User: The target is [ribosomal protein bS18]-alanine N-acetyltransferase from Ruminococcus.

Target sequence: MLTIVKMNEENVEQAAQVAAQCLREAWSVETCRKQLTNPNDTTLVAFESDKAVGFLSCWCIAGEAEINNVCVLPDHRRKGIAKAMFDKLAELLPDAQSWVLEVRESNTAAIALYESLGFSPAGVRRNFYEDPTENAVIMVK

Starting nanobody binder, numbered sequentially: QLQLVESGGGLVQAGGSMRLSCAASRNIFTFGVGWHRQAPGKQRELVAKIFLEAQDYADSVKGRFTISRDNTKNTVYLQMNSLKVEDTAVYYCAAFDGKQGKEYWGQGTQVTVSS

This is the structural model for those sequences.
Amino acid sequence: MLTIVKMNEENVEQAAQVAAQCLREAWSVETCRKQLTNPNDTTLVAFESDKAVGFLSCWCIAGEAEINNVCVLPDHRRKGIAKAMFDKLAELLPDAQSWVLEVRESNTAAIALYESLGFSPAGVRRNFYEDPTENAVIMVK
Amino acid sequence: QLQLVESGGGLVQAGGSMRLSCAASRNIFTFGVGWHRQAPGKQRELVAKIFLEAQDYADSVKGRFTISRDNTKNTVYLQMNSLKVEDTAVYYCAAFDGKQGKEYWGQGTQVTVSS
């Protein structure tokens, strides 16, 4: 059974574990805990039964939202979990009027996912990422 | 690595104005950037923050302080008007990279408001 919930004191360590397994520059547990008291943060954890399998972090200020990180564990991908997290996020942020994210230019799977969610390329930032150095595609919705 | 350097602090009379600058060593367009201050004997507090085109302020400075940025110069500003003695503090620029969950701090600039 798939459940999408906000990150909280009870699941923050599981959230950080999921992020560390599938993101190159994942938030530490300590960073995740700091976000629990950030009013602009909305971070979601996806659970299949009692196992955390997805992570989505977003900051929204005055109707402008940025998706910071999205991941789903490799063996749980292509089951609509990322879309479910985005749908829940939209429910939690009804006042968001614009959406933006950055993605590695080489990450064609993520770009395709974001396009399926209504994002479109809006620009490229050269050498935005490190380890390795890579351009970012800026996508907006 | 990102380096942040604050400037523009100094002595100012109550009721006066001052603009602080935070120069970043590289592009911080998608970072959350904030000004914090620490008065003697007090805890550091967030004063203002900017994220993309949105701003937010502490209640104590609303209507008097304005945060803004110039992305072509990688610089964030804090315009402080109608200064009060209680605004006296060391002001710090901080930037937060949401992708990596990293925060960066400047060394601070002293603002002293005399009566």

Advisor: Every structure and binding outcome here is a prediction from modeled target–binder complexes, not a measurement.

User: With the starting binder as the template, what would you expect F51L to do to binding strength, if anything?

Advisor: It is predicted to strengthen it, so F51L enters the template. At this CDR2 position, both phenylalanine and leucine rest against the target's Trp59, Ile61 and Glu66. With the partners unchanged, the smaller, branched side chain may simply fit this largely hydrophobic patch better than a flat ring.

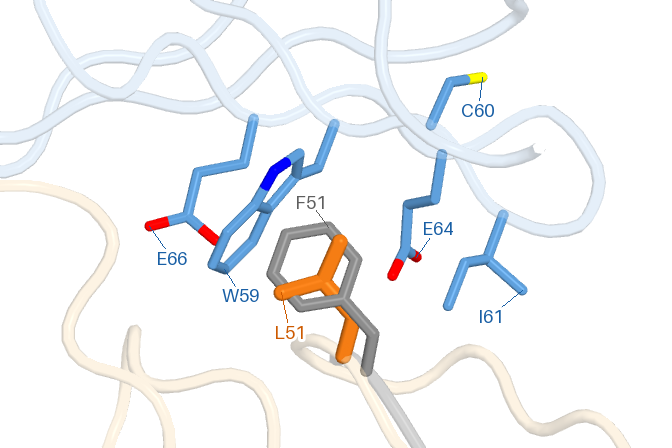
F51L, with the old side chain gray, the new one orange, and target residues including Trp59, Ile61 and Glu66 blue. Here and below, any dashes link polar atoms that lie close in one sampled model; the discussion ignores those that don't recur across predictions.

User: Does the T30S variant bind more tightly than the template?

Advisor: No, it is predicted to bind about as tightly, and the template stands. Thr30 in CDR1 contacts the target's Glu66 and Glu102, hydrogen bonding to the latter. Serine, a methyl group smaller, only grazes them, which suggests that threonine's contacts bring little net benefit.

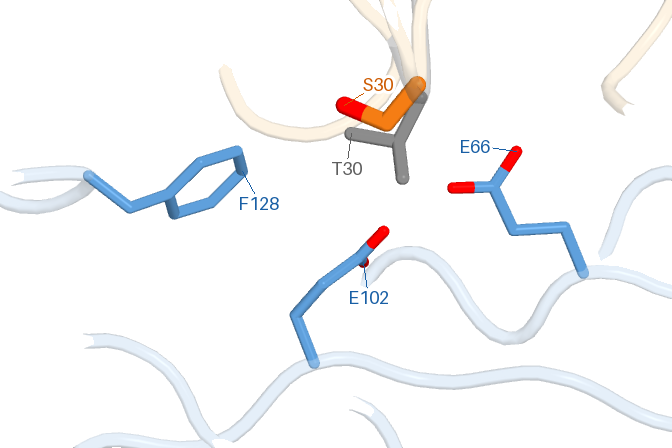
T30S beside target Glu66, Glu102 and Phe128.

User: Does F96W+Q100R show enhanced affinity over the template?

Advisor: No, predicted affinity is comparable, so this CDR3 pair is set aside. Binder Arg100 forms a salt bridge with target Glu25, which glutamine merely touched. Binder Trp96 keeps target Trp59 but trades Thr31 and Gln35 for Ile61 and a hydrogen bond to Glu66. The pose shifts, and binder Leu51 loses target Trp59, so gains and losses may cancel.

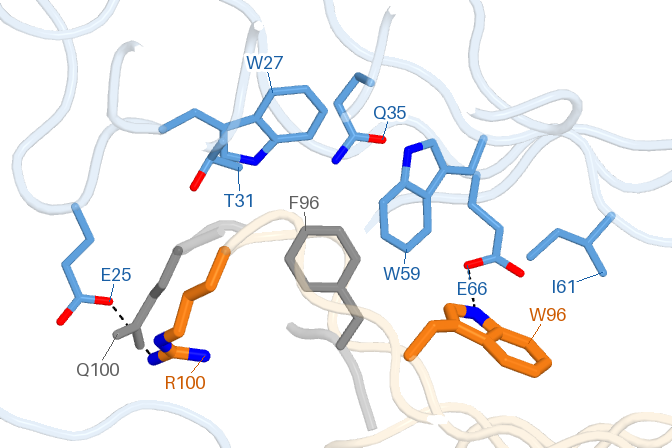
F96W+Q100R with target Glu25, Trp59, Ile61 and Glu66.

User: In what direction, if any, would G32M+Q100R move binding?

Advisor: Sharply upward in the predictions, and both mutations join the template. In CDR1, Gly32 hardly reaches target Trp59, whereas methionine lies against both Trp59 and Ile61, plausibly filling a hydrophobic gap. Binder Arg100 keeps the contact with target Glu25 and adds a salt bridge. Neither mutation is tested alone, so the credit belongs to the pair.

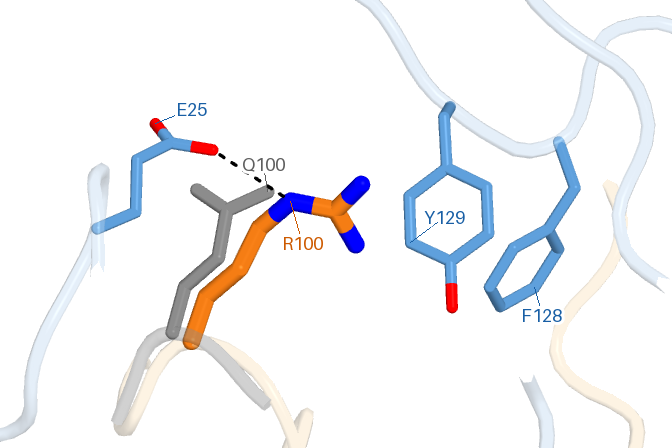
Q100R near target Glu25, Phe128 and Tyr129.

User: Could T30R boost the binder's hold on the target?

Advisor: No, it is predicted to reduce binding, so the template keeps Thr30. Arginine replaces the hydrogen bond to target Glu102 with salt bridges to Glu66 and Glu102, and also reaches Val100. Those contacts do not explain the decline. Perhaps accommodating and desolvating a long, charged side chain costs more than they return.

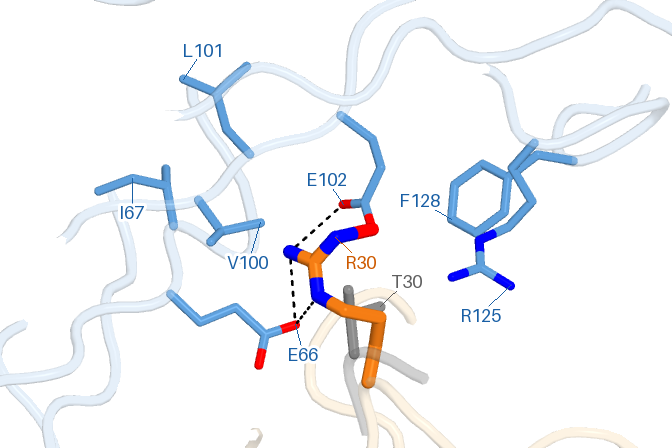
T30R among target Glu66, Val100 and Glu102.

User: Does E53S disrupt association with the target?

Advisor: No, modeled association is essentially unaffected, and the template stays. Glu53 in CDR2 hydrogen bonds through its backbone to target Glu64, while their negative charges sit close together. Serine keeps that bond, removes the like charge and adds another hydrogen bond. This looks favorable, but water may already screen the repulsion.

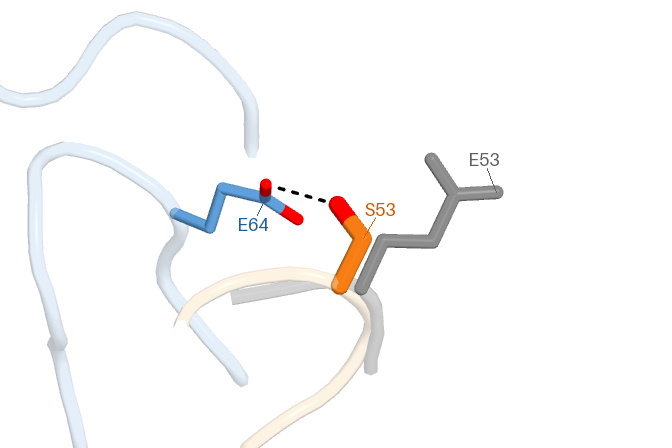
E53S next to target Glu64.

User: What would you expect from L51F on the present template?

Advisor: Much weaker predicted binding, so Leu51 remains. The ring meets the same target residues, Trp59, Ile61 and Glu66, but binder Thr30 loses its hydrogen bond to target Glu102. The preference matches the first trial and is now larger, possibly because binder Met32 shares this patch and leaves less room.

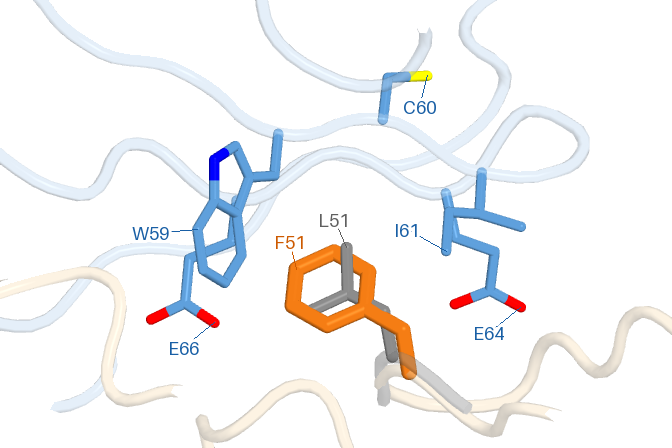
L51F beside target Trp59, Ile61 and Glu66.

User: Does the E53T variant bind more tightly than the template?

Advisor: No, about as tightly by prediction, so Glu53 stays. Like serine, threonine preserves the backbone bond to target Glu64 and replaces the like charge with a hydrogen bond, though binder Met32 loses touch with target Ile61. The backbone bond, common to all three residues, may matter more than the side chain.

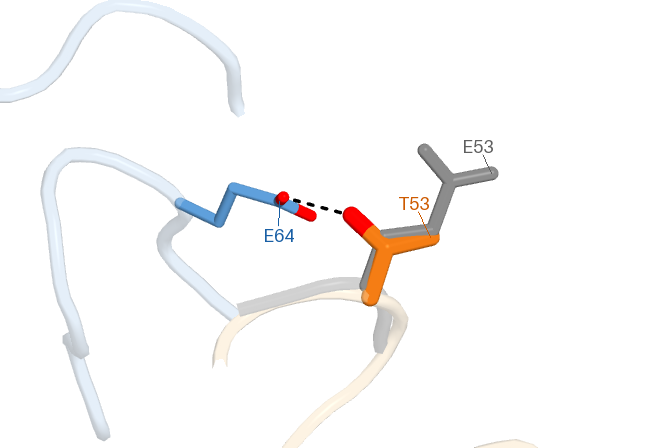
E53T next to target Glu64.

User: Does F96M show enhanced affinity?

Advisor: No, computed affinity is comparable, and the template is unchanged. Binder Phe96 lies against target Thr31, Gln35 and Trp59, while methionine retains only Trp59. A hydrophobic contact with that tryptophan may be most of what this position supplies.

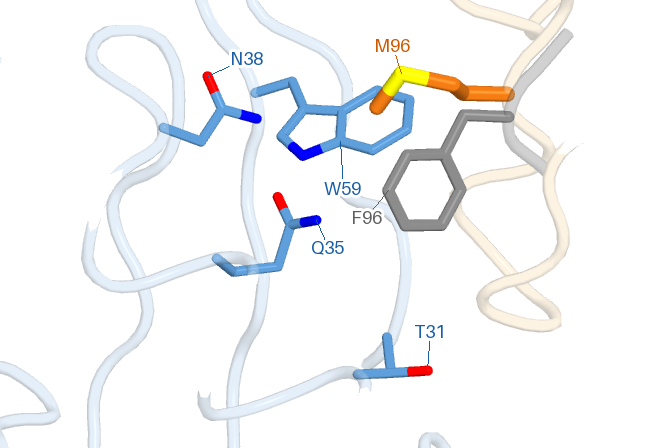
F96M with target Thr31, Gln35 and Trp59.

User: Which way, if any, would N27D+E103W move binding?

Advisor: Steeply downward in the predictions, so neither is kept. In CDR1, Asp27 turns a faint contact with target Arg125 into a salt bridge. In CDR3, replacing Glu103 removes a salt bridge to target Lys34, and the tryptophan finds no lasting partner. That loss is a plausible cause, but this trial cannot separate the two mutations.

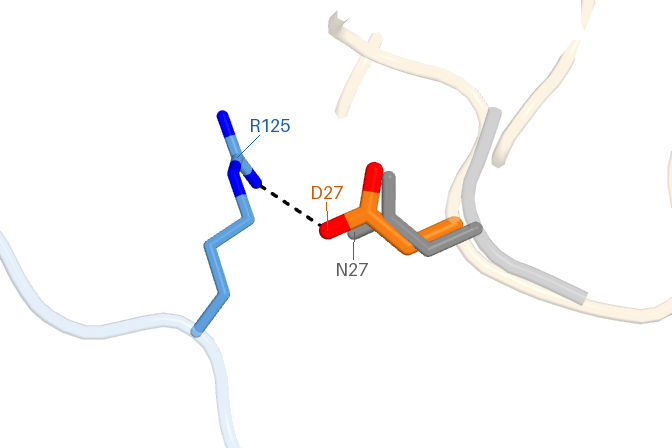
N27D beside target Arg125.

User: Could T30G boost binding?

Advisor: Yes, it is predicted to, and T30G joins the template. Glycine gives up threonine's hydrogen bond to target Glu102 and only brushes the surface. However, neighboring binder Phe29 now settles against target Val100, Glu102 and Ile138. Removing the side chain may give CDR1 the room or flexibility to seat that ring, which serine and arginine apparently do not.

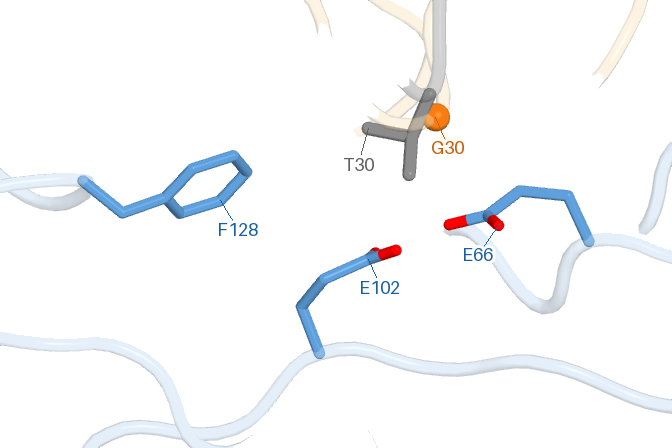
T30G near target Glu66, Glu102 and Phe128.

User: Does G101Y disrupt association?

Advisor: Yes, modeled association is weakened, so Gly101 stays in CDR3. Its backbone hydrogen bond to target Thr31 gives way to tyrosine contacts with Trp27, Thr31, Lys34 and Gln35, including a hydrogen bond to Gln35. Meanwhile, binder Gly98 and Lys99 lose hydrogen bonds to target Asn69 and Asn68, respectively. Although Lys99 finds other partners, the bulky ring seems to unsettle a closely fitted loop.

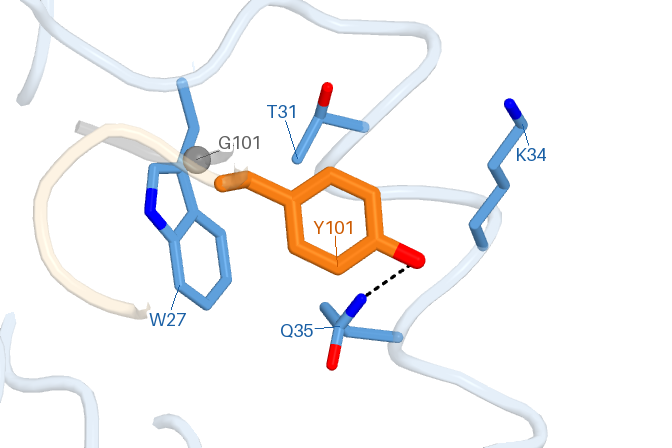
G101Y among target Trp27, Thr31, Lys34 and Gln35.

User: What would you expect F96M to do now that the template carries Gly30?

Advisor: Probably nothing, as predicted binding is again about level, and Phe96 remains. Methionine lets go of target Gln35 but holds Trp59, supporting the idea that a flexible hydrophobic chain can stand in for the ring.

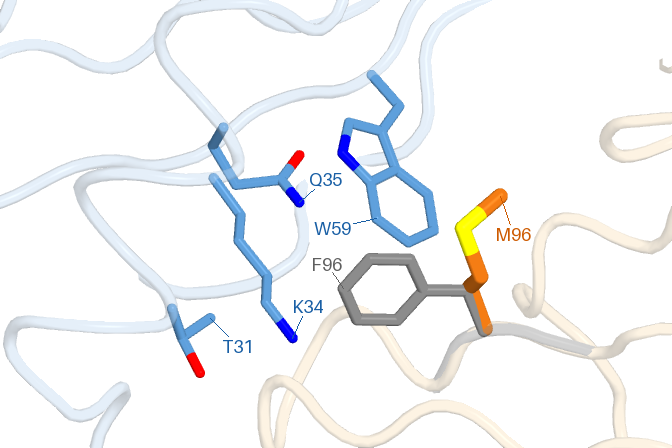
F96M with target Thr31, Lys34, Gln35 and Trp59.

User: Does the F29D variant bind more tightly than the template?

Advisor: No, less tightly by prediction, so it is dropped. Binder Phe29 spans target Val100, Glu102, Arg125 and Ile138, whereas aspartate contacts only Arg125, forming a salt bridge. Binder Gly98 also loses its backbone bond to target Asn69. A charge pair apparently cannot replace the ring's broad coverage.

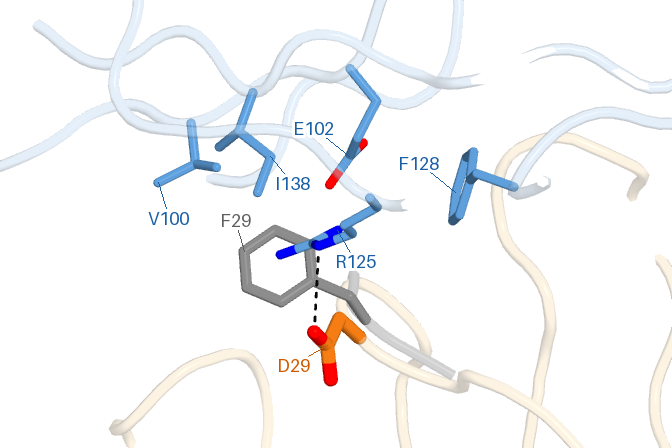
F29D near target Val100, Glu102, Arg125 and Ile138.

User: Does K49N show enhanced affinity?

Advisor: No, predicted affinity is diminished, and Lys49 stays. This CDR2 lysine hydrogen bonds to target Asn40 and lies along Ile61. Asparagine is probably too short to engage either properly, and a new contact between binder Asp56 and target Ile61 does not seem to compensate.

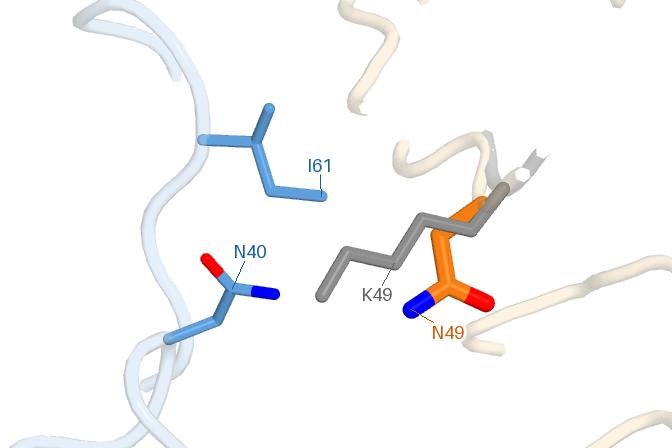
K49N beside target Asn40 and Ile61.

User: In what direction, if any, would G30Y+L52T move binding?

Advisor: Downward, according to the predictions, so the template holds. In CDR2, Leu52 nestles against target Glu64, Glu66 and Val100, while threonine offers only a hydrogen bond to Glu64. Binder Tyr30 reaches target Phe128, but its neighbor Phe29 loses target Val100 and Glu102, contacts that arrived with glycine. Either loss of packing could be responsible.

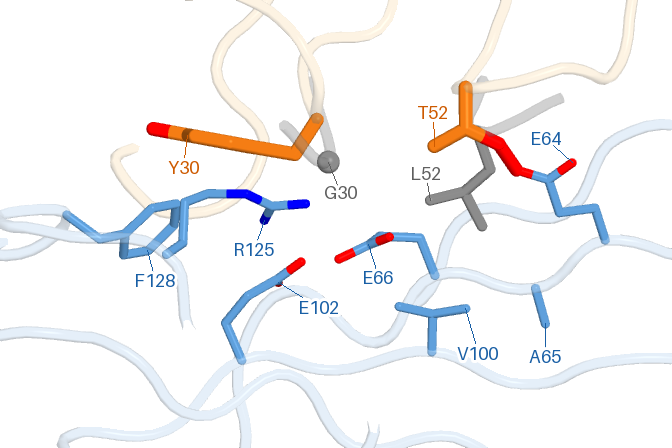
G30Y+L52T with target Glu64, Glu66, Val100, Glu102 and Phe128.

User: Could L51R+F96S boost binding?

Advisor: No, it is predicted to reduce binding greatly, and neither mutation is kept. Binder Arg51 leaves the target's Trp59, Cys60 and Ile61, where leucine sat, for salt bridges with Glu64 and Glu66. Binder Ser96 still meets target Trp59 but loses Gln35. The pose shifts, and binder Met32 parts from target Trp59. Uncovering the hydrophobic patch probably outweighs the new charge pairs, though neither mutation can be blamed alone.

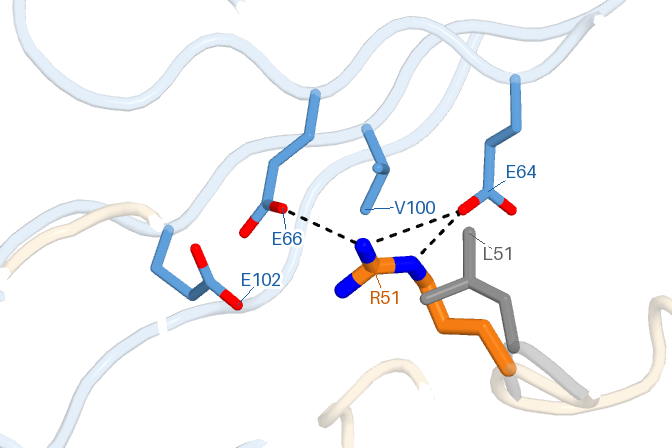
L51R, with the old binder laid onto the new pose, near target Glu64, Glu66, Val100 and Glu102.

User: Which design ranks best overall?

Advisor: The one carrying T30G+G32M+F51L+Q100R, which is predicted to bind far better than the start and has a confidently modeled interface.

Its sequence: QLQLVESGGGLVQAGGSMRLSCAASRNIFGFMVGWHRQAPGKQRELVAKILLEAQDYADSVKGRFTISRDNTKNTVYLQMNSLKVEDTAVYYCAAFDGKRGKEYWGQGTQVTVSS

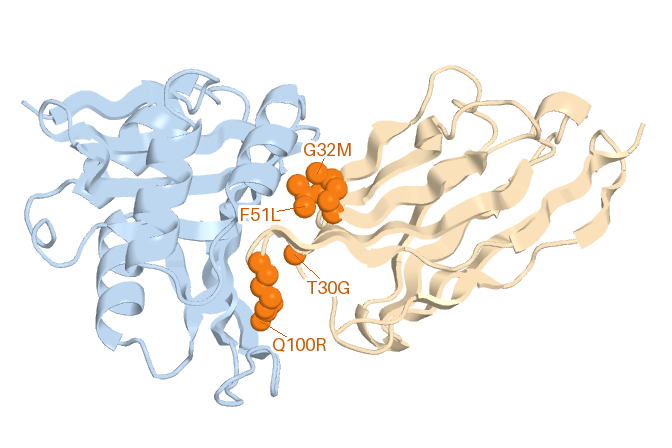
The whole final complex, with the target pale blue, the binder pale orange and side chains that differ from the start as orange spheres.

User: What does this target want from a binder?

Advisor: The predictions favor well-fitted hydrophobic cover over the target's Trp59 and Ile61. On the binder, that means leucine rather than phenylalanine at 51, and phenylalanine or methionine at 96. Binder Met32 covers the same patch and is favored together with Arg100, which pairs with target Glu25. Nearby, the predictions favor binder Phe29 spread across target Val100, Glu102, Arg125 and Ile138, with glycine beside it at 30 and Leu52 retained.

They also favor preserving the polar anchors: binder Lys49 reaching target Asn40, binder Glu103 pairing with target Lys34, and the hydrogen bonds of binder Gly98, Lys99 and Gly101. Binder position 53 accepts glutamate, serine or threonine.

They disfavor bulk at binder positions 30 and 101, a shortened side chain at 49, and trading packing for charge. Variants with new salt bridges from binder positions 27, 29, 30 or 51 all rank lower, alone or with a second mutation, so matching a target charge appears worthwhile only when the surrounding fit survives.